The starting design is a 72-residue helical minibinder that lays its second helix against a ribonuclease inhibitor-like protein from the herring Clupea harengus, possibly a single domain of that protein. All structures and effects on binding described here are computed, not measured, and may be mistaken.

Target sequence: MRVLWLEENRAGDSGVKHLSSLLEDPNCKLEKLGLSNCSITEKGFSSLASALRSNPSHMRVLGLDGSKAEDSGVKHLSSLLEDSNCKLESLNLSNCSITEKGFSSLASALRSNPSHMRVLWLDGSKAEDSGVKHLSSLLEDPNCKLEELG

Starting design: DDYNRMTLRELYERLKNSDDEDEEEIYMQAFVIYYGGIKEQGKLSEEELRRIDELYVEAMAVYRRKMAEHNQ

In silico complex, binder last:
């Protein structure tokens, strides 16, 4: 079982950077990564996104809820998600200080790479109705695999 | 998920004593996260920092050897 799940861990951006150095190795086969409430900012998101772009074949589930990502952190993840090599199926960004800009970035990425994401959690965000509609329209797209938006 | 409560030394010993590639990966991944987190907090003396840096070097050497052995 290739699952690493950490909660309320004081990993920080430095911890994620060191982990990212291991994750970018093509021999790393980690499939599920949870870093809930681990004091991660957009810097950690940048490191993680870069590593997963370098080694995209295995990661399926990414839990980053309770992070300090903001819209800039989500933009880094969006650059990963739009890559056709990214096979991520589940992403939790609940309580990550995301606004309409972040939602727009995610929607654009998922339209560009619609075949894998099935579950997206964004609960506790500061989105306006228009931001939410960008993502909700994906549920109606026949090319998009998104099954749950929370 | 016992690794959430382990010290760096305990993670290192688990890595060293494991024969299972998946366990070795998880222990090393948890190790480097804790290592980076401890250093970011900035609460360690210079001596304590040297000790965990030495342990990191040892852990990485053990990990690299084990991964090479599994790829034979």
């Amino acid at each position: 079982m290739r699952v690493l799940w950490l909660e309320e861990n004081r990993a920080g951006d430095s911890g994620v950077k060191h982990l990212s150095s291991l994750l970018e190795d093509p021999n790393c086969k980690l499939e599920k990564l949870g870093l809930s409430n681990c004091s991660i900012t957009e810097k950690g998101f940048s490191s993680l996104a870069s590593a997963l772009r370098s080694n995209p074949s295995h990661m399926r589930v990414l839990g980053l809820d309770g992070s300090k990502a903001e819209d800039s952190g989500v933009k880094h993840l969006s650059s990963l998600l739009e890559d056709s090599n990214c096979k991520l199926e589940s992403l939790n960004l609940s309580n990550c200080s995301i606004t309409e800009k972040g939602f727009s970035s995610l929607a654009s990425a998922l339209r560009s790479n619609p075949s894998h994401m099935r579950v997206l959690w964004l609960d506790g965000s500061k989105a306006e109705d228009s931001g939410v509609k960008h993502l909700s329209s994906l549920l109606e797209d026949p090319n998009c695999k998104l099954e749950e938006l929370g | 998920d016992d690794y959430n409560r382990m010290t760096l030394r305990e993670l290192y010993e688990r890595l060293k004593n494991s024969d299972d590639e998946d366990e070795e990966e998880i222990y090393m991944q948890a190790f480097v996260i804790y290592y980076g987190g401890i250093k970011e907090q900035g609460k360690l003396s210079e001596e304590e920092l040297r000790r965990i840096d030495e342990l990191y070097v040892e852990a990485m050497a053990v990990y690299r050897r084990k991964m090479a052995e599994h790829n034979q």

Along that second helix, the binder's Ile26, Gln29, Val32 and Ile33 cover a largely hydrophobic patch formed by the target's strand residues Leu4 and Leu6 and helix residues Leu19 and Leu22. At one end, the binder's Asp22 makes a salt bridge with the target's Arg2. At the other, its Gly36 and Glu40 hydrogen-bond to the target's Ser14. The binder's Tyr3 and Asn4, in the N-terminal loop, hydrogen-bond to the backbone of the target's Trp5. Every substitution below is in the binder and is made on the running best, initially the starting design.

What does Asp1Asn do at the tip of the N-terminal loop? It is expected to leave affinity about the same. Asp1 only grazes the target's Trp5, and Asn1 makes no lasting contact, so the charge here seems to matter little. The starting design stays the running best.

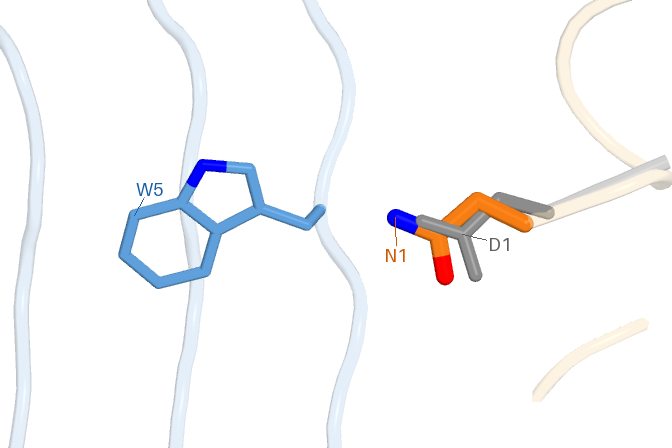
Asp1Asn beside the target's Trp5, with the old side chain in gray, the new one in orange and target residues in blue. Dashes in these pictures mark polar contacts in a single prediction; the discussion ignores those that don't recur across predictions.

How does Gly37Lys fare in the second helix? A sharp reduction in affinity is expected. Gly37 lies just within reach of the target's Arg10, Ala11 and Gly15, and with lysine the binder has no reliably modelled position. A long side chain probably lacks room here, and its positive charge may also repel Arg10. The substitution is dropped.

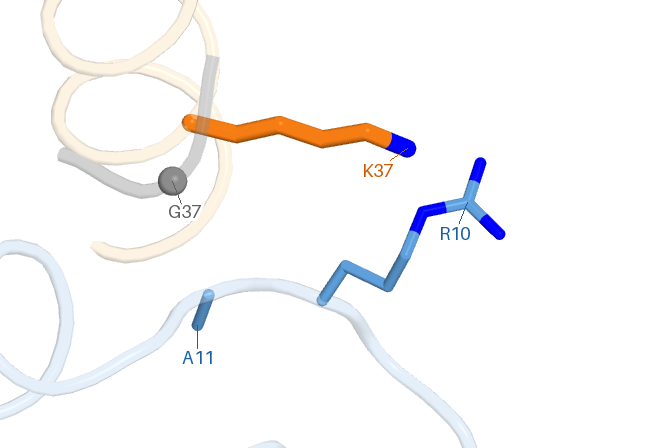
Gly37Lys with the target's Arg10 and Ala11.

What happens when Ile26Ala, Tyr35Val and Glu40Gln change the second helix together? The design is expected to reduce affinity greatly and is set aside. Ile26 rests on the target's Leu4, Tyr35 rests on its His18, and Glu40 hydrogen-bonds to the backbone of its Asp13 and Ser14. No dependable complex emerges afterward. Glutamine removes a negative charge near Asp13, but the two smaller side chains offer less surface for packing, and the effects cannot be separated.

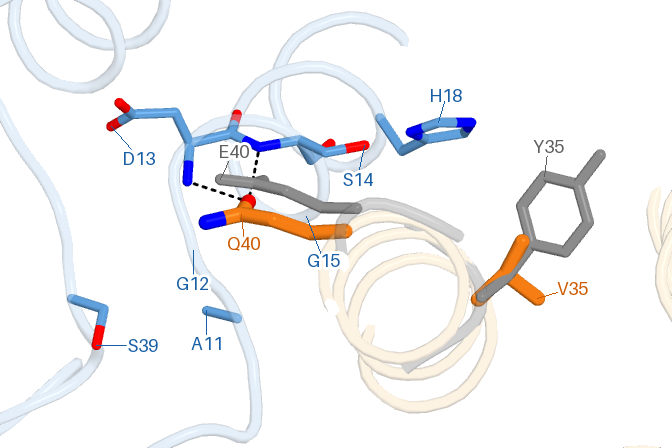
Glu40Gln and Tyr35Val near the target's Asp13, Ser14 and His18.

And Tyr3His, back in the loop? This substitution is expected to reduce affinity steeply and is not kept. Tyr3 lies against the target's Leu4 and Leu6 and hydrogen-bonds to the Trp5 backbone, whereas the histidine design cannot be placed with confidence. A more polar ring may suit those leucines poorly, though that is only a guess.

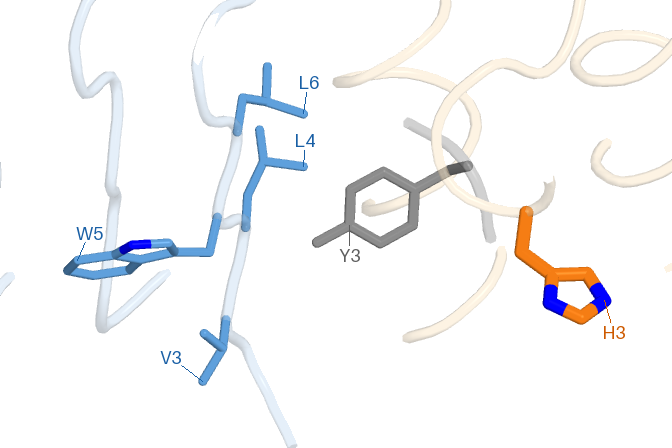
Tyr3His laid onto the earlier design's pose, beside the target's Val3, Leu4, Trp5 and Leu6.

What about Tyr3Pro with Ile33Val and Tyr56His? Expected affinity hardly moves, so the running best is unchanged. Pro3 merely skims the target's Leu6 and Arg10. Val33 keeps isoleucine's contacts with the target's Leu6, Ala11 and Leu19 but loses Gly15, and His56, in the third helix, gives up a faint touch on the target's His18. The Tyr3 contacts are dispensable in this combination, so their loss alone does not readily explain the Tyr3His result.

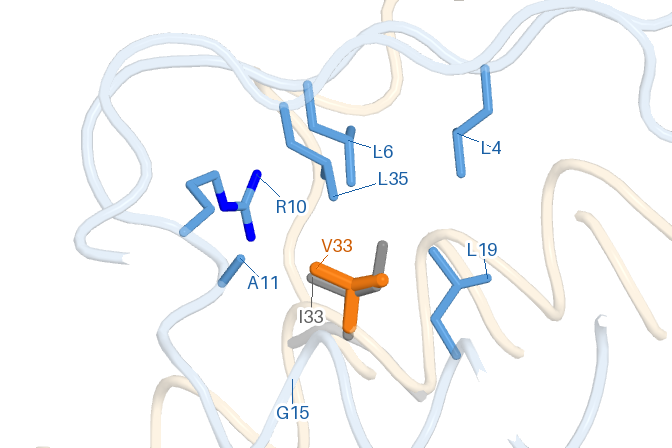
Ile33Val among the target's Leu6, Ala11, Gly15 and Leu19.

How do Asn4His, Gly37Leu and Asn71Asp act together? They are expected to reduce affinity severely, and none is retained. Asn4 contacts the target's Leu6 and the Trp5 backbone, while Asn71, at the end of the third helix, brushes the target's Asn27. The new design has no trustworthy bound arrangement. Crowding by Leu37 would fit the lysine result, but the other substitutions may contribute.

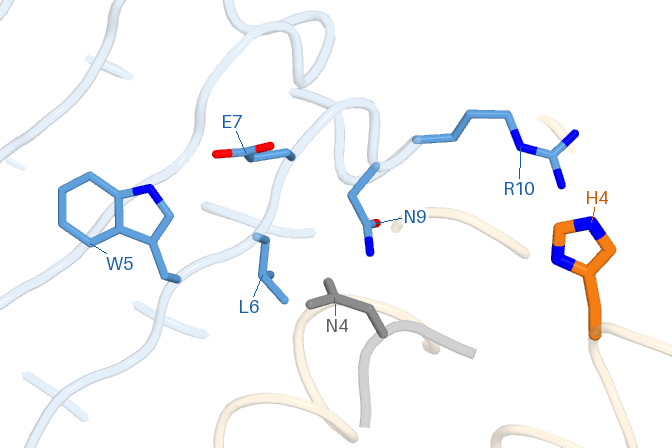
Asn4His laid onto the earlier design's pose, near the target's Trp5, Leu6 and Glu7.

What comes of Gln29Tyr, in the middle of the second helix? No clear change in affinity is expected. Gln29 rests on the target's Leu19, and the ring extends this to Leu22, Cys28 and Leu30. The binder's Gly37 also gains a backbone hydrogen bond with the target's Ala11. The added contacts do not explain the flat outcome, and the starting design remains in place.

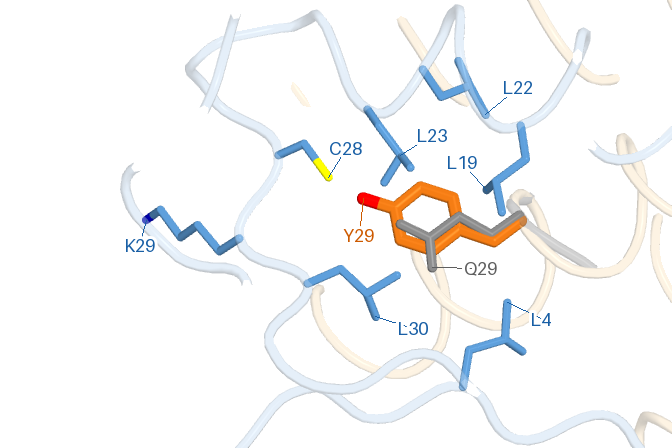
Gln29Tyr with the target's Leu19, Leu22, Cys28 and Leu30.

Where does Gly36His lead? It is expected to reduce affinity drastically and is discarded. The backbone of Gly36 hydrogen-bonds to the target's Ser14, but with histidine the binder finds no convincing placement. Glycine probably lets the two helices approach more closely than a ring would allow.

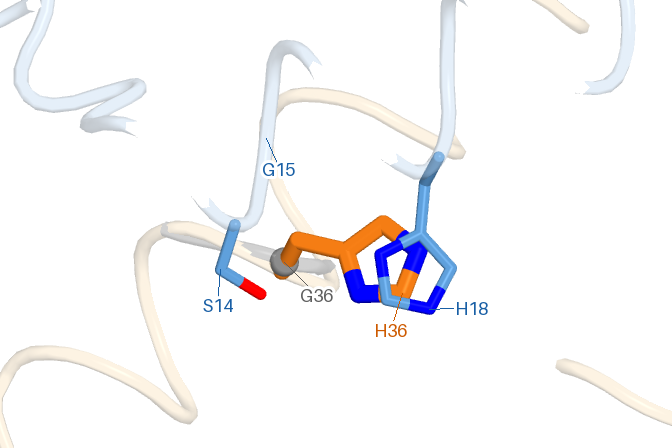
Gly36His laid onto the earlier design's pose, facing the target's Ser14, Gly15 and His18.

How does Gln29Glu compare with the running best? Here a large reduction in affinity is expected, and glutamine stays. The two side chains are nearly the same shape, yet the contact with the target's Leu19 gives way to an uncertain complex. The likely cause is charge, since burying a carboxylate among leucines strips away its water without supplying a partner.

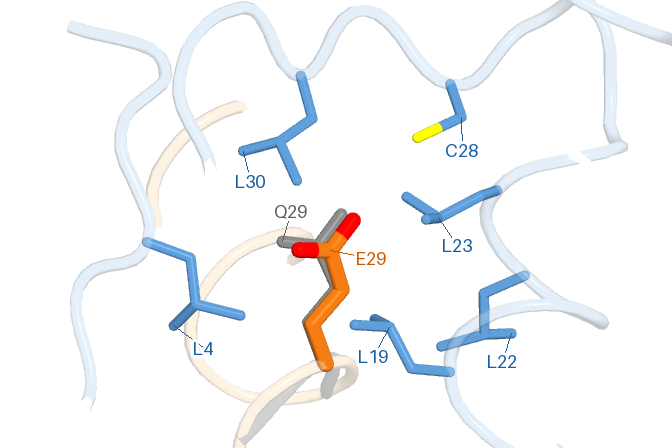
Gln29Glu laid onto the earlier design's pose, near the target's Leu4, Leu19, Leu22 and Leu30.

What follows from pairing Asp22Gln with Tyr35Gln? The pair is expected to reduce affinity heavily and is not carried forward. Glutamine lacks both the charge for Asp22's salt bridge with the target's Arg2 and the ring that Tyr35 sets against the target's His18. Either loss could be why no reliable complex is modelled.

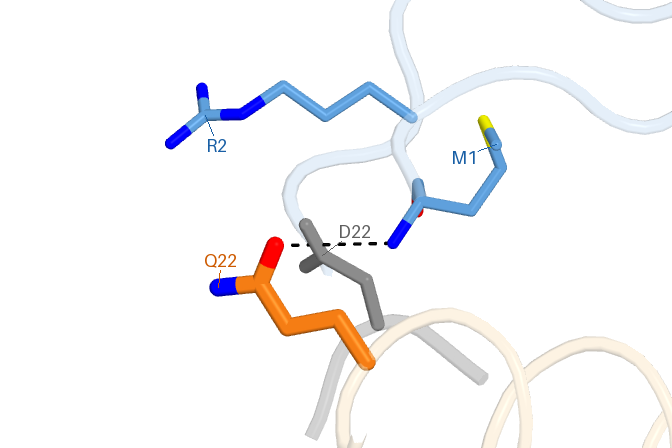
Asp22Gln beside the target's Met1 and Arg2.

What is the effect of Gly37Ala, Gln41Arg and Tyr56Arg? Affinity is expected to fall steeply, so the starting design holds. All three original residues touch the target only lightly, Gln41 at Arg10 and Tyr56 at His18, yet the new binder's position is unresolved. Even alanine may crowd position 37, or Arg41 may repel the target's Arg10; this design cannot tell us which substitution matters.

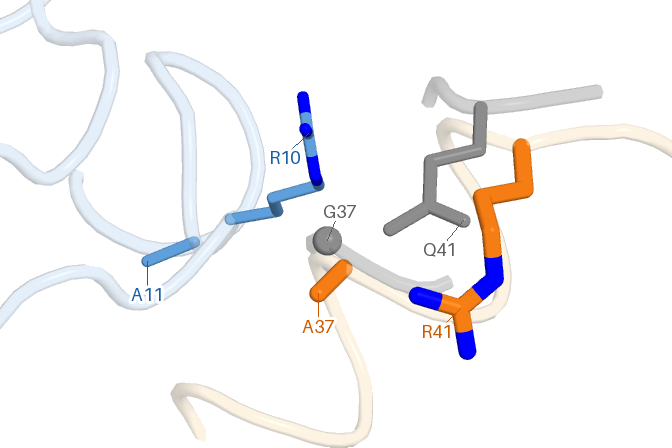
Gly37Ala and Gln41Arg with the target's Arg10 and Ala11.

How do Gln29Leu and Val32Ile fare side by side? Their expected affinity roughly matches that of the running best, which is kept. Leu29 reaches beyond the target's Leu19 to Leu22 and Leu30, while Ile32 meets the target's His18 and Leu22 just as valine does. The binder's Glu21 and Glu25 also gain salt bridges with the target's Arg2. These contacts look favorable and leave the lack of gain unexplained.

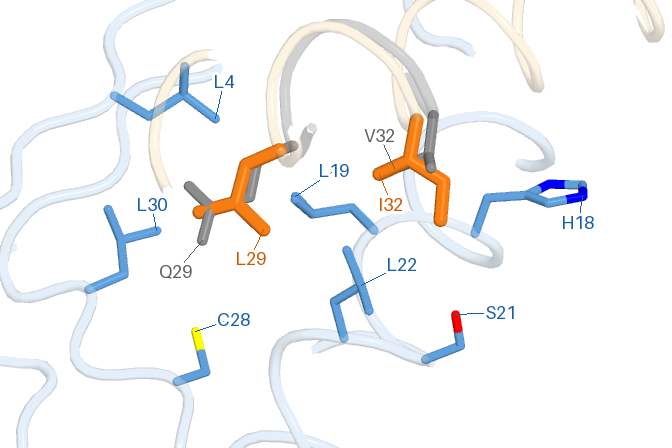
Gln29Leu and Val32Ile against the target's His18, Leu19, Leu22 and Leu30.

What does Gln29Met do on its own? It is expected to enhance affinity, and this design becomes the running best. Methionine keeps the contact with the target's Leu19 and adds Leu4, Leu22 and Leu30, while the binder's Glu25 comes to rest on the target's Cys28. A flexible nonpolar chain plausibly fits this leucine cluster better than an amide, a charge or a rigid ring.

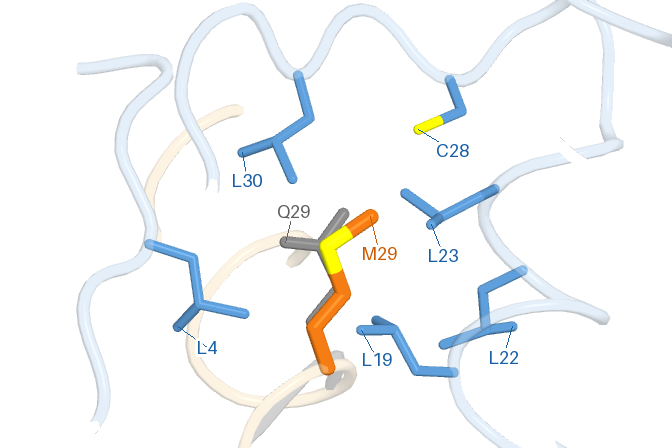
Gln29Met among the target's Leu4, Leu19, Leu22 and Leu30.

What about Glu54Ala, in the third helix? Affinity is expected to stay essentially level. Neither side chain has a persistent contact with the target, so the interface has little to gain or lose. The Met29 design continues with Glu54 intact.

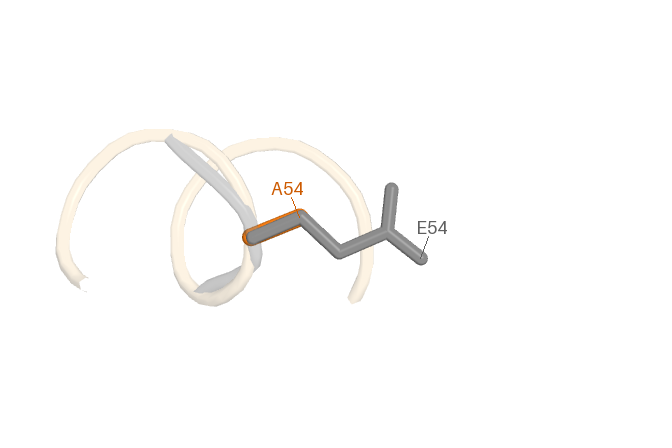
Glu54Ala, with no target residue near enough to be drawn.

What happens when Met29Leu is combined with Tyr34Phe? The combination is expected to enhance affinity and takes over as the running best. Leu29 keeps the target's Leu19, Leu22 and Leu30 but lets go of Leu4. In the Met29 design Tyr34 lies against the target's Leu6 and Arg10, whereas Phe34 meets Leu6 and Asn9.

Elsewhere, the binder's Glu25 and Ile26 settle against the target's Arg2, and its Gln41 against Arg10. Its Tyr3 and Asn4 lose their hydrogen bonds to the target's Trp5, and Tyr3 leaves Leu6. Shedding a hydroxyl beside a leucine may help, but neither substitution can be credited alone.

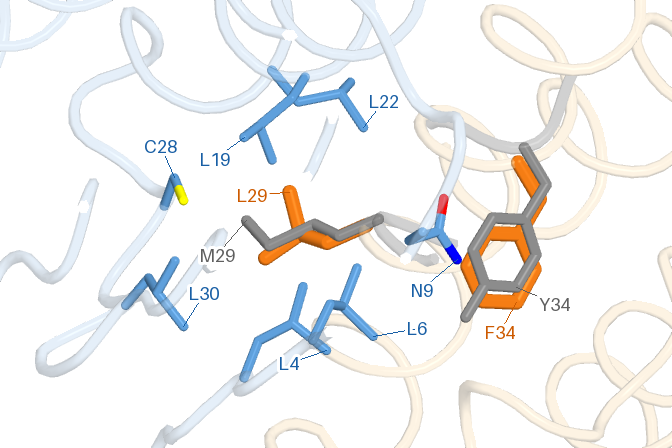
Met29Leu and Tyr34Phe with the target's Leu6, Asn9, Leu19, Leu22 and Leu30.

How do Glu25Met, Met28Ala and Ile33Val play out in the second helix? Enhanced affinity is expected, and all three enter the running best. Glu25 has a salt bridge with the target's Arg2 and a hydrogen bond to the Lys29 backbone. Met25 gives these up but keeps the packing on the target's Arg2 and Cys28, extending it to Lys29 and Leu30. Ala28, like the methionine before it, only grazes the target's Leu22, and Val33 preserves the contacts with its Leu6, Ala11 and Leu19.

The binder's Tyr3 regains the target's Trp5 and Leu6, its Leu29 reaches the target's Cys28, and its Glu21 loses a salt bridge with Arg2. Broader nonpolar packing may outweigh the lost ion pairs, although no design separates these substitutions.

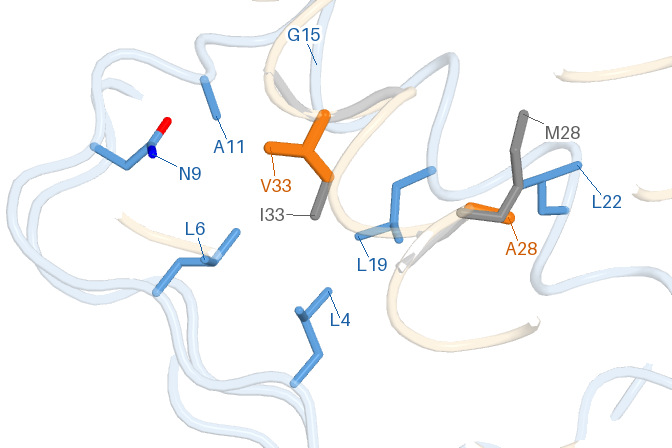
Ile33Val and Met28Ala with the target's Leu6, Ala11, Leu19 and Leu22.

What does Tyr35His bring? It is expected to reduce affinity, so tyrosine stays. Tyr35 leans on the target's His18, while the shorter histidine has no consistent contact. The hydrogen bonds from the binder's Gly36 to the target's Ser14 and from its Gln41 to Arg10 also disappear. The larger ring may steady this whole end of the helix, which would fit the earlier designs carrying valine or glutamine here.

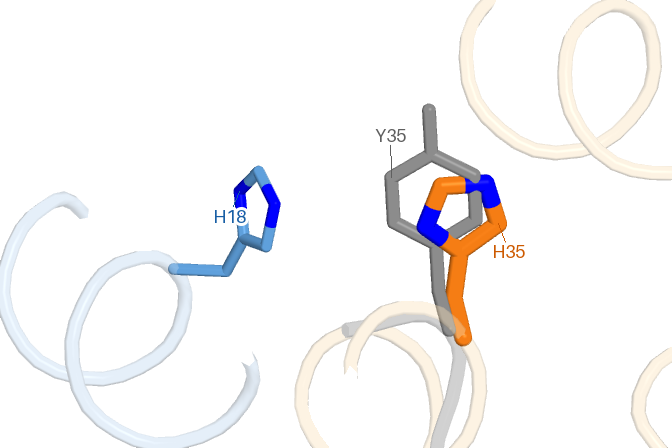
Tyr35His beside the target's His18.

And Tyr3Phe together with Ile26Gln and Glu40Leu? This design is expected to reduce affinity and is not adopted. Phe3 keeps the target's Leu4 but loses Leu6 and the Trp5 hydrogen bond. Gln26 trades packing on the target's Val3 and Leu4 for hydrogen bonds to the backbone of Met1 and Val3. Leu40 still touches the target's Ser14 but cannot reproduce glutamate's hydrogen bonds.

The binder's Asn4 and Asp22 gain contacts with the target's Glu7 and Met1, respectively, while its Gln41 loses the hydrogen bond to Arg10 and its Met67 leaves the target's Asn27. The losses seem to outweigh the gains, with no single cause isolated.

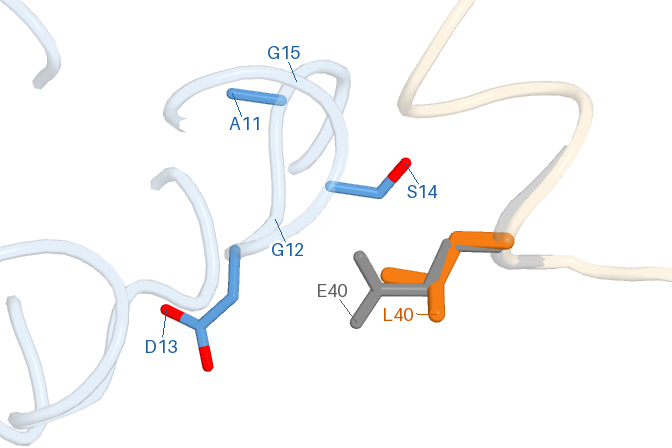
Glu40Leu near the target's Gly12, Asp13, Ser14 and Gly15.

The best design overall carries Glu25Met, Met28Ala, Gln29Leu, Ile33Val and Tyr34Phe. It is expected to enhance affinity greatly over the start, and its interface is modelled with confidence.

Final design: DDYNRMTLRELYERLKNSDDEDEEMIYALAFVVFYGGIKEQGKLSEEELRRIDELYVEAMAVYRRKMAEHNQ

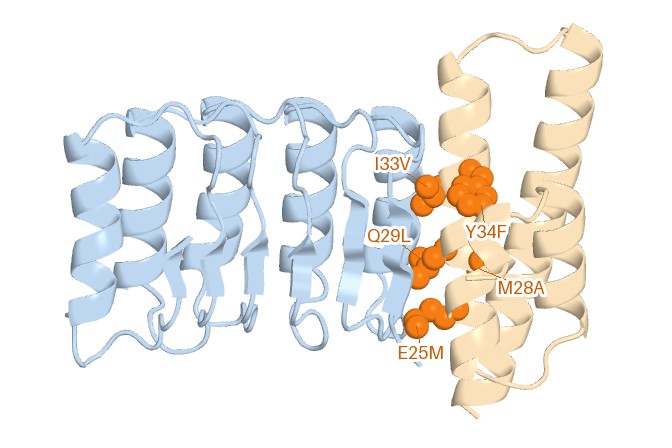
The whole final complex, with the target in pale blue, the binder in pale orange and side chains that differ from the start as orange spheres.

For this target, the predictions favor a helix with a nonpolar face covering the leucine-rich patch. Binder position 29 suits methionine, or leucine in the company of Phe34. The binder's Met25, Ile26, Val32, Val33 and Phe34 extend that face, although their individual contributions are untested. In the third helix, Tyr56, Met60, Tyr63, Met67 and Asn71 add contacts along the target's His18, Leu22 and Asn27.

The predictions also favor glycine at binder positions 36 and 37, where space appears tight, and tyrosine at 35 against the target's His18. Less directly, they support keeping polar partners at the edges: the binder's Asp22 for the target's Arg2, Glu40 for the Asp13 and Ser14 backbone, and Gln41 for Arg10. They argue against a negative charge at binder position 29, added bulk at 36 or 37, a smaller side chain at 35, and histidine at 3.